The target is small ribosomal subunit protein uS7cz/uS7cy.

Target sequence: MSRRGTVEEKTAKSDPIYRNRLVNMLVNRILKHGKKSLAYQILYRAVKKIQQKTETNPLSVLRQAIRGVTPDIAVKARRVGGSTHQVPIEIGSTQGKALAIRWLLGAARKRPGRNMAFKLSSELVDAAKGSGDAVRKKEETHRMAEANRAFAHFR

Starting minibinder sequence: MSYEERVRREIYERLRRLLKPNKRYSVEEIREAVEKVAENFESGLEILEVKSRDGVYGVRLRDKKSGKTFNYLFMETFTGLEISQVAQ

Predicted complex (target, then binder):
Amino acid sequence: MSRRGTVEEKTAKSDPIYRNRLVNMLVNRILKHGKKSLAYQILYRAVKKIQQKTETNPLSVLRQAIRGVTPDIAVKARRVGGSTHQVPIEIGSTQGKALAIRWLLGAARKRPGRNMAFKLSSELVDAAKGSGDAVRKKEETHRMAEANRAFAHFR
Amino acid sequence: MSYEERVRREIYERLRRLLKPNKRYSVEEIREAVEKVAENFESGLEILEVKSRDGVYGVRLRDKKSGKTFNYLFMETFTGLEISQVAQ
Repeated sequence: MSRRGTVEEKTAKSDPIYRNRLVNMLVNRILKHGKKSLAYQILYRAVKKIQQKTETNPLSVLRQAIRGVTPDIAVKARRVGGSTHQVPIEIGSTQGKALAIRWLLGAARKRPGRNMAFKLSSELVDAAKGSGDAVRKKEETHRMAEANRAFAHFR
Repeated sequence: MSYEERVRREIYERLRRLLKPNKRYSVEEIREAVEKVAENFESGLEILEVKSRDGVYGVRLRDKKSGKTFNYLFMETFTGLEISQVAQ
């Protein structure tokens, strides 16, 4: 394998079943320590379970789940006048999708059971329908950000 | 660390002694905690405003010594109570 970013170093294209950017973003975050082969196995099994559960295109379910969990605004700690406090910040599309994927994976991991592929498929299906812990995280994040903005004037 | 930052941090820490992050509280329990912190604060804290909207409880406090104000929001989440320190 090349060490300097040759075509071989970009192995996502050499074994991408779906050729999907969101799939790659998910794979890169499923496991630490560069265990991409295992991360792909988990994702592919989850995708198959989604197809079995919904009898629809699992990439459409994935896109809908990520869209439903993607925030537009969040609160971030910021230094203001020498102090640190939370400020509402609009989130760009790329950052928003990264947050959504983090929340989906976190919510999946907290589901009961040992099988990560099953847990991930369950969370993705629920998120596509507007339910599940990742959707709740997005909704609560929006509610806190809106409250921060509204209460800055305190009326 | 400035005086203002120490006050902001101390208010938050006292609130968290009364309102644990992984426990649920009623609006009344939150209000009581805020009143207790304000009553017991050494420099004196005034409660200037209280508002509640869409499940978020908001408080504006003034430190009598400095005249500076501090805003806090309380929101129940599925993982527990969040307390947000809001810019003015």

All structures and binding outcomes described here were computed, not measured.

## Trial 1: S84F

The S84F variant showed poorer predicted binding than the starting design, which remained the baseline. On the binder's fourth strand, S84 had hydrogen-bonded to target Q86 and N148 and rested against M144. Phenylalanine cannot make those side-chain bonds, but the variant gave no reliable pose, so the cause was uncertain.

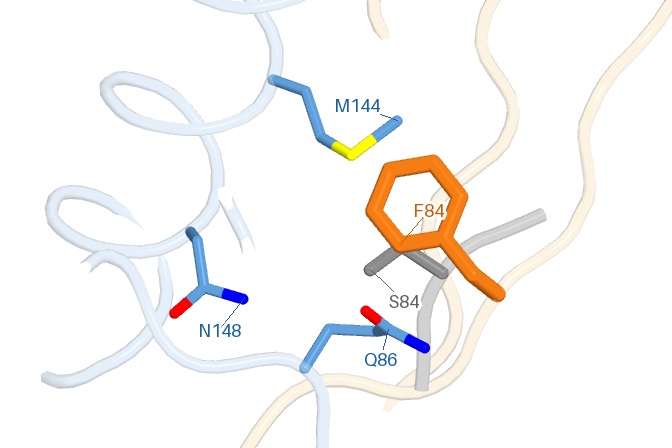
S84F with target Q86, M144 and N148, showing the old side chain in gray, the new one in orange and target residues in blue. Dashes in these pictures mark polar contacts in a single prediction; the discussion ignores those that don't recur across predictions.

## Trial 2: E76Q

In the E76Q variant, the binder's predicted hold on the target was stronger, making this the new baseline. E76, on the binder's third strand, had only grazed target E140 and R143. Glutamine made no lasting contact, and binder S84 lost its hydrogen bond to target Q86. Removing a negative charge near E140 may have helped, though the contacts did not explain the gain.

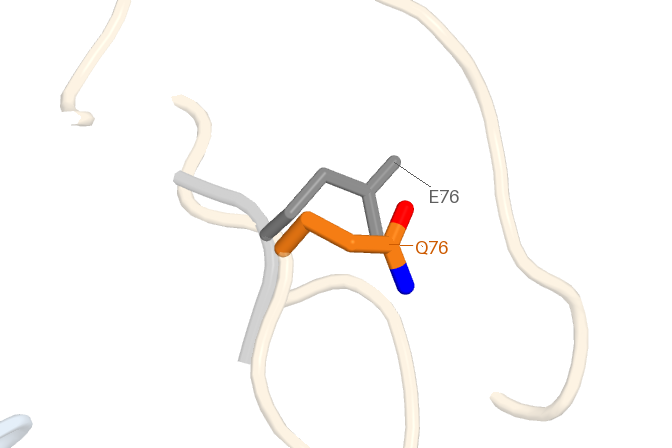
E76Q, with no target residue close enough to draw.

## Trial 3: M75G+T77S

Modelled with the target, M75G+T77S appeared to be a weaker binder and was dropped. Binder M75, on the third strand, had lain against target E140, R143 and M144, while T77 in the following loop touched E140. The variant could not be placed with confidence. Trimming both side chains probably removed useful packing, and glycine may also have loosened the strand.

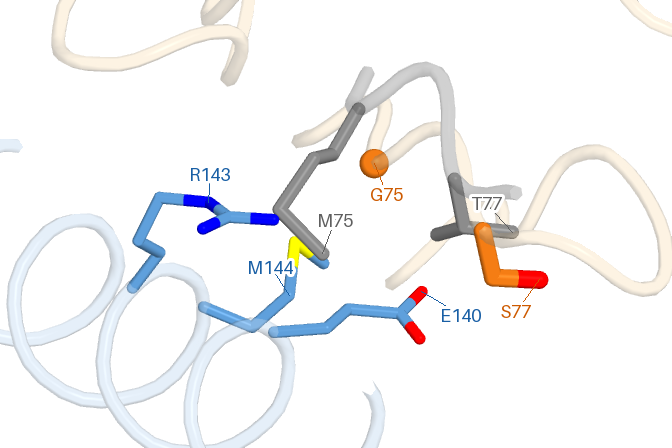
M75G+T77S with target E140, R143 and M144.

## Trial 4: T77K

The T77K variant was predicted to associate about as readily as the baseline and was not kept. Lysine preserved the loop's contact with target E140 but put a positive charge near target K137, so attraction and repulsion may have cancelled. Binder S84 regained its hydrogen bond to target Q86, while binder F78 lost touch with target D133.

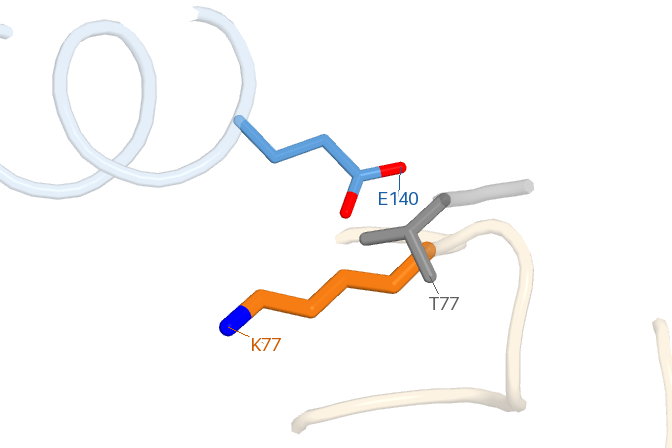
T77K beside target E140.

## Trial 5: R8L+F78N

The R8L+F78N variant showed essentially unchanged predicted binding, and the baseline stood. R8, on the binder's first helix, had brushed target S83 and T84, whereas leucine made no persistent contact. Binder loop residue F78 had leaned on target D133, R136 and E140, with a backbone hydrogen bond to E140; asparagine only skimmed them.

Elsewhere, binder S84 and V86 lost packing, and binder R24 approached the like-charged target R143. A new hydrogen bond from binder K51 to target H153, and contact between binder N71 and target F154, may have compensated.

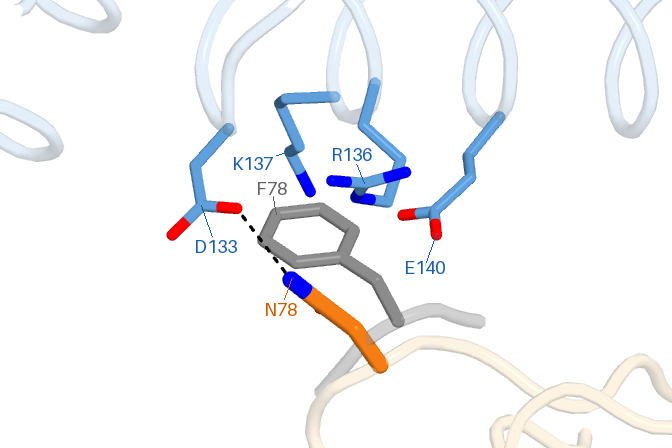
F78N with target D133, R136, K137 and E140.

## Trial 6: V56A+T77I

With V56A+T77I, the binder's predicted hold was weaker, and the pair was discarded. V56, on the binder's second strand, had sat against target R143 and A147, and loop residue T77 against target E140. No dependable pose emerged. Alanine may have left a gap, or isoleucine may have suited the charged surroundings poorly, but the trial could not separate the two.

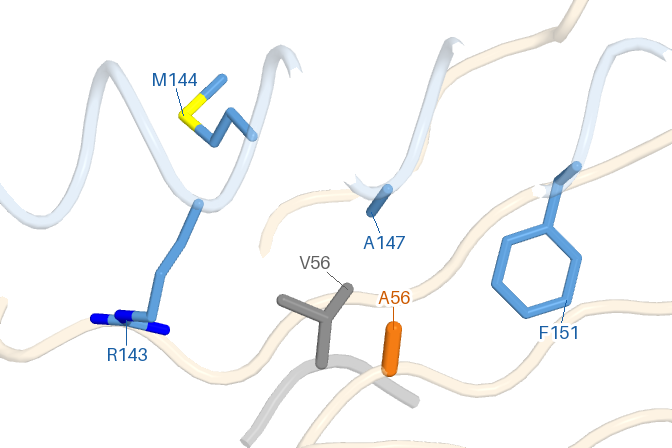
V56A with target R143, M144, A147 and F151.

## Trial 7: K51R+S84Q

In the modelled complex, K51R+S84Q looked like a stronger binder, and it became the baseline. On the binder's first strand, arginine lay against target F151 and F154 just as lysine had. On the fourth strand, serine had touched only target M144, while the longer glutamine also reached V75 and Q86. Binder F78 picked up contact with target K137 too. Broader packing may have helped, but neither mutation could take the credit alone.

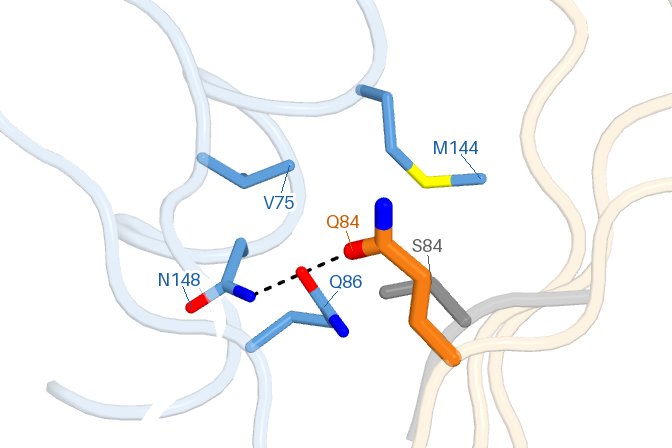
S84Q with target V75, Q86, M144 and N148.

## Trial 8: G58W+M75K

The G58W+M75K variant was predicted to associate far less readily than the baseline and was rejected. G58, on the binder's second strand, had scarcely reached target F151, while binder M75 had nestled against target E140, R143 and M144. There was no trustworthy pose to inspect. Tryptophan may have been too large for the space, and lysine may have brought an unwelcome charge near R143.

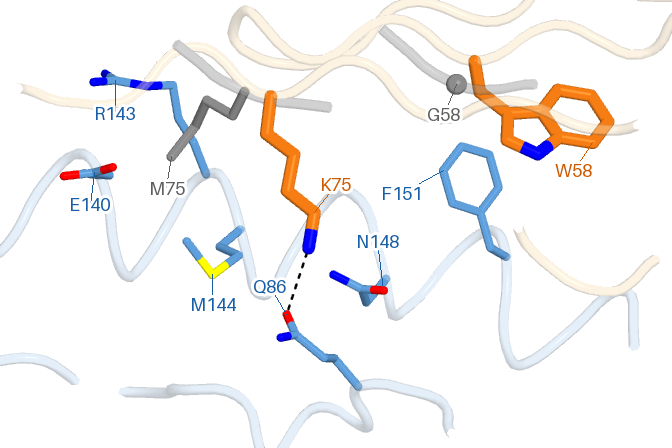
G58W+M75K with target Q86, E140, R143, M144, N148 and F151.

## Trial 9: R51L+F78N

The R51L+F78N variant showed poorer computed binding and was set aside. Leucine on the binder's first strand kept contact with target F151 but lost F154. In the loop, asparagine retained contact with target R136 and the backbone bond to E140, but gave up packing against D133, K137 and E140. Binder V86 also parted from target A152. The smaller side chains plausibly covered too little of the target.

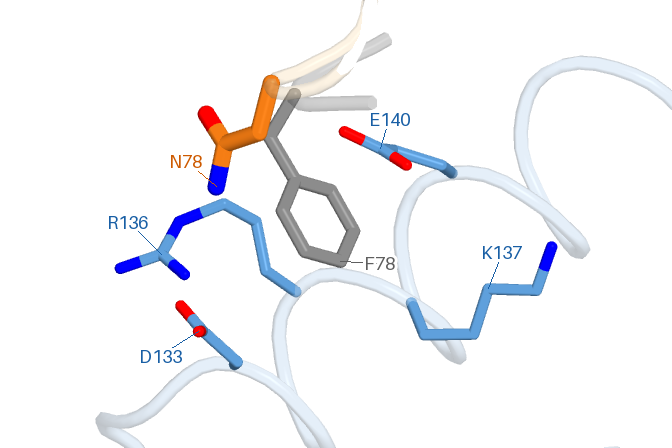
F78N beside target D133, R136, K137 and E140.

## Trial 10: T79E

In the T79E variant, the binder's computed hold was stronger, and the mutation joined the baseline. T79, in a binder loop, had made no stable contact with the target. Glutamate formed salt bridges with target K110 and K137, suggesting that its extra reach and negative charge suited this positive patch.

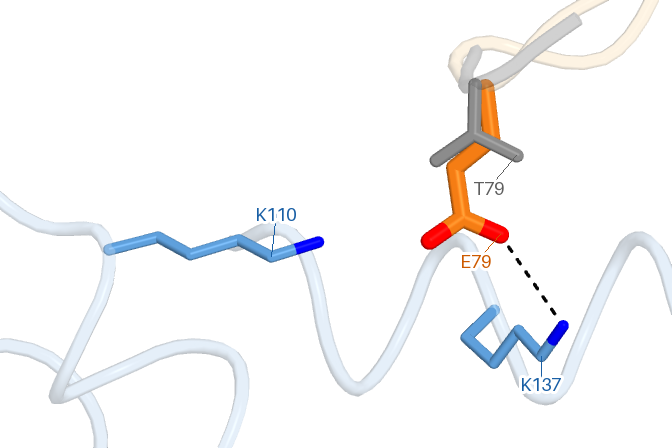
T79E with target K110 and K137.

## Trial 11: I11L

Modelled with the target, I11L seemed a stronger binder and was carried forward. Neither side chain at this position on the binder's first helix consistently touched the target, but contacts shifted elsewhere. Binder E4 replaced R8 as the hydrogen-bond partner of target S83, and binder R53 settled against target A147. Binder R60 lost its packing and hydrogen bond with target F151, and binder R24 neared the like charge of target R143. The benefit was presumably indirect, perhaps through how the helix sat.

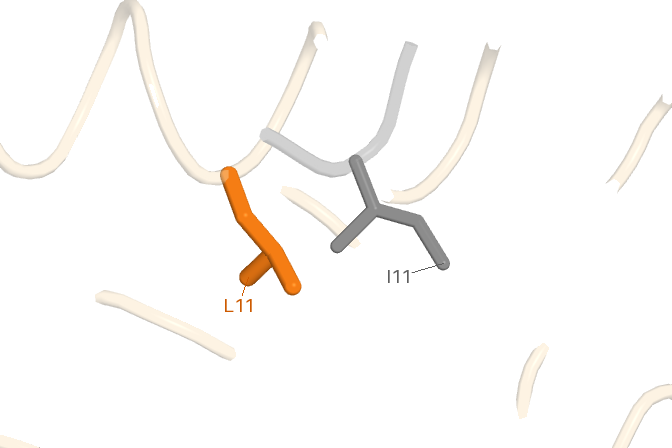
I11L, with the old binder laid onto the new pose and no target residue near enough to draw.

## Trial 12: I47V

The I47V variant was expected to associate about as readily as the baseline, which stayed in place. Neither isoleucine nor valine at this site on the binder's first strand made sustained target contact, consistent with a conservative change having little effect.

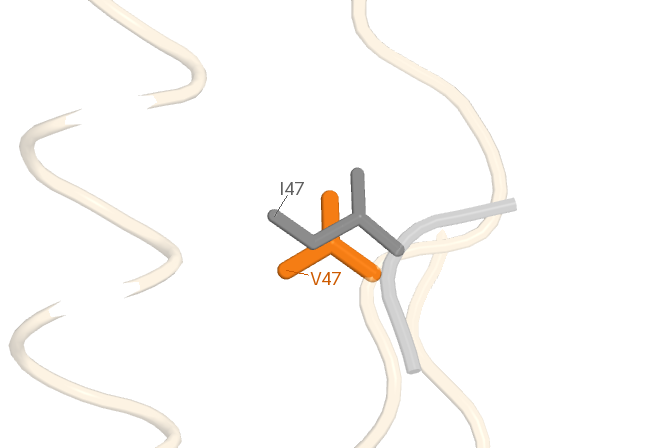
I47V, with no target residue within drawing range.

## Trial 13: V56L+Q85R

The V56L+Q85R variant showed poorer predicted binding and was not adopted. Binder V56 had fitted against target R143, M144 and A147, but leucine touched only A147. Binder R51 also lost target F151, and binder R53 lost target A147 and A150.

On the binder's fourth strand, R85 kept glutamine's contact with target H85 and backbone pairing with Q86, and added a hydrogen bond to S83. Binder Q84 and V86 gained contacts around target N148 as well. The lost packing apparently outweighed these additions, though neither mutation was tested alone.

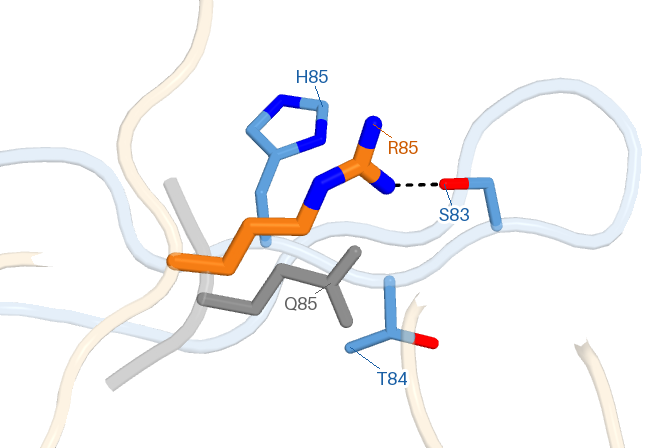
Q85R with target S83, T84 and H85.

## Trial 14: Q84S

In the Q84S variant, the binder's predicted hold was about the same, so the baseline kept glutamine. Returning to serine on the fourth strand preserved contact with target Q86 but lost M144, while binder E82 gained a salt bridge to target K137. Glutamine's extra reach seemed dispensable in this background.

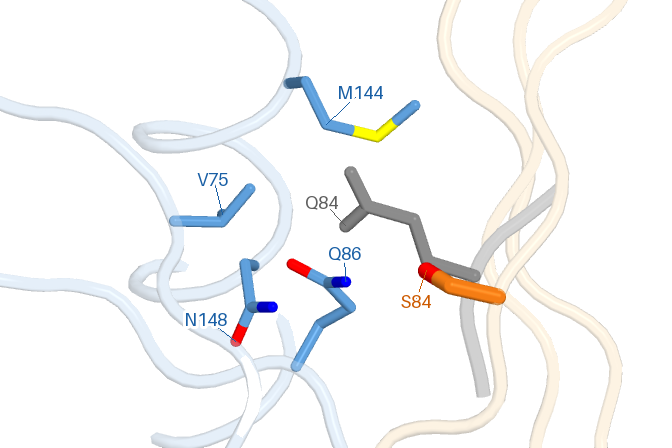
Q84S with target V75, Q86, M144 and N148.

## Trial 15: Q88I

In the modelled complex, Q88I seemed no different as a binder and was left out. The binder's last residue had lacked a regular target contact. Isoleucine reached target A152, and binder A87 settled onto target H85, but this packing at the chain's end apparently added little.

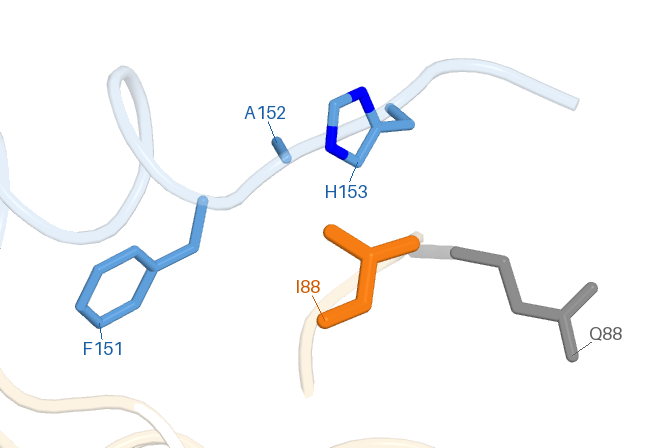
Q88I with target F151, A152 and H153.

## Trial 16: Q84Y

The Q84Y variant was predicted to associate about as readily as the baseline and was not retained. Tyrosine kept the fourth strand's contacts with target Q86 and M144 and added V75. Binder R51 reached target F154 and binder E82 formed a salt bridge with target K137, while binder E4 lost its bond to target S83.

An aromatic ring could therefore fit here, so bulk alone did not explain S84F. Tyrosine's hydroxyl or the intervening mutations may have made the difference.

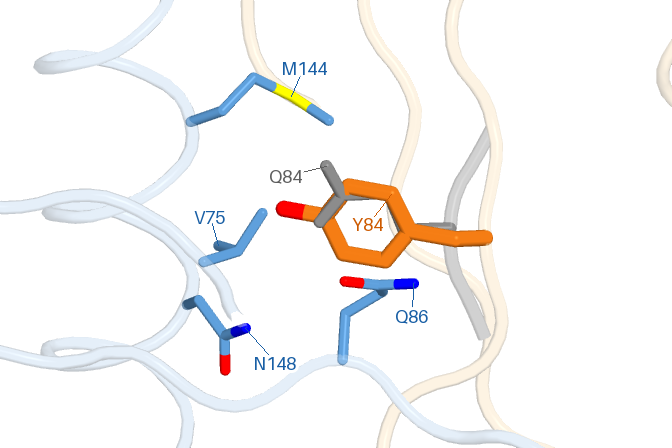
Q84Y with target V75, Q86, M144 and N148.

## Trial 17: T77Y

The T77Y variant showed poorer predicted binding, so threonine stayed. Tyrosine still touched target E140 from the loop, but binder E79 lost its salt bridge to target K137. Binder M75 and R53 also came away from target M144 and A147, respectively. The large ring may have nudged the binder off its close fit.

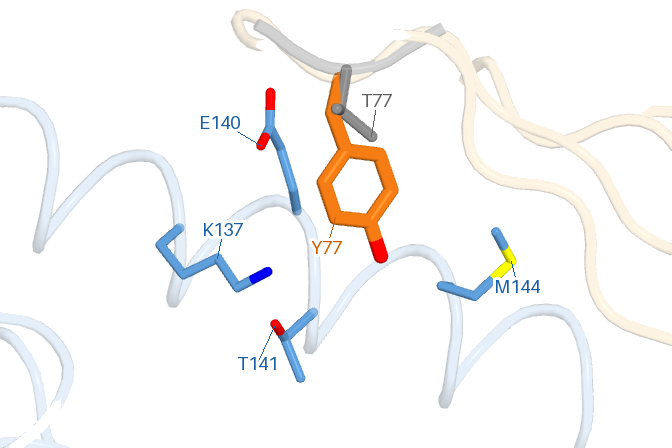
T77Y with target K137, E140, T141 and M144.

## Trial 18: A87K

With A87K, the binder's computed hold was essentially unchanged, and the baseline stood. In the binder's tail, alanine had only grazed target H85. Lysine lay against it more fully, to no evident benefit.

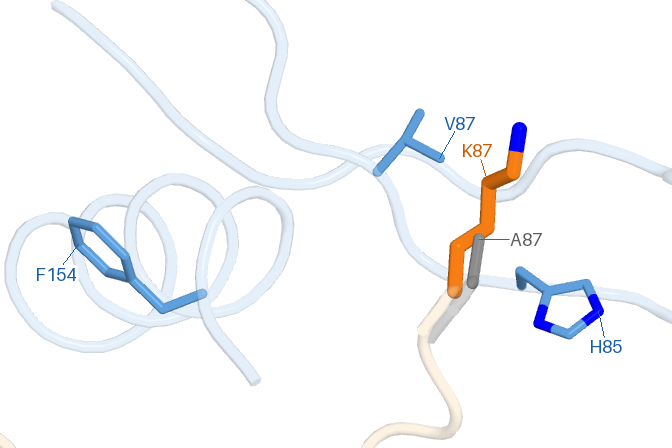
A87K with target H85, V87 and F154.

## The resulting design

The best design carried I11L+K51R+E76Q+T79E+S84Q. It was predicted to bind far better than the starting design, with a confidently modelled interface.

Final sequence: MSYEERVRRELYERLRRLLKPNKRYSVEEIREAVEKVAENFESGLEILEVRSRDGVYGVRLRDKKSGKTFNYLFMQTFEGLEIQQVAQ

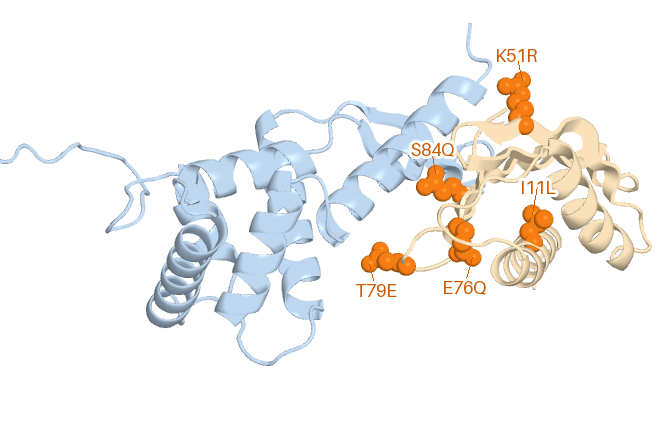
The whole final complex, with the target in pale blue, the binder in pale orange and side chains that differ from the start as orange spheres.

## What this target wants

The predictions favored a hydrophobic strand surface against the target's helix from E140 to F151. Binder V56, L73 and M75 supplied it, all touching target M144, while the long side chains of binder R51 and R53 covered target F151. Medium-sized nonpolar residues looked safest at the centre. Variants that resized binder V56, replaced M75 or put tryptophan at G58 all fared worse, though each carried paired mutations.

In the binder's loop, the clearest preference was glutamate at 79, facing target K110 and K137. Neutral glutamine was favored over glutamate at binder position 76, while 77 tolerated lysine but not tyrosine. Binder F78 spread across target D133, R136, K137 and E140 and seemed worth keeping, although asparagine was tolerated in one pairing.

On the other side, binder Q85 paired backbone to backbone with target Q86, and binder position 84 accepted serine, glutamine or tyrosine, all with a polar group. Leucine was favored over isoleucine at binder position 11 without direct contact, whereas extra packing from the tail brought no predicted gain. Overall, the predictions favored matching the target's lysines with negative charge and avoiding changes that disturb the fit along its helix.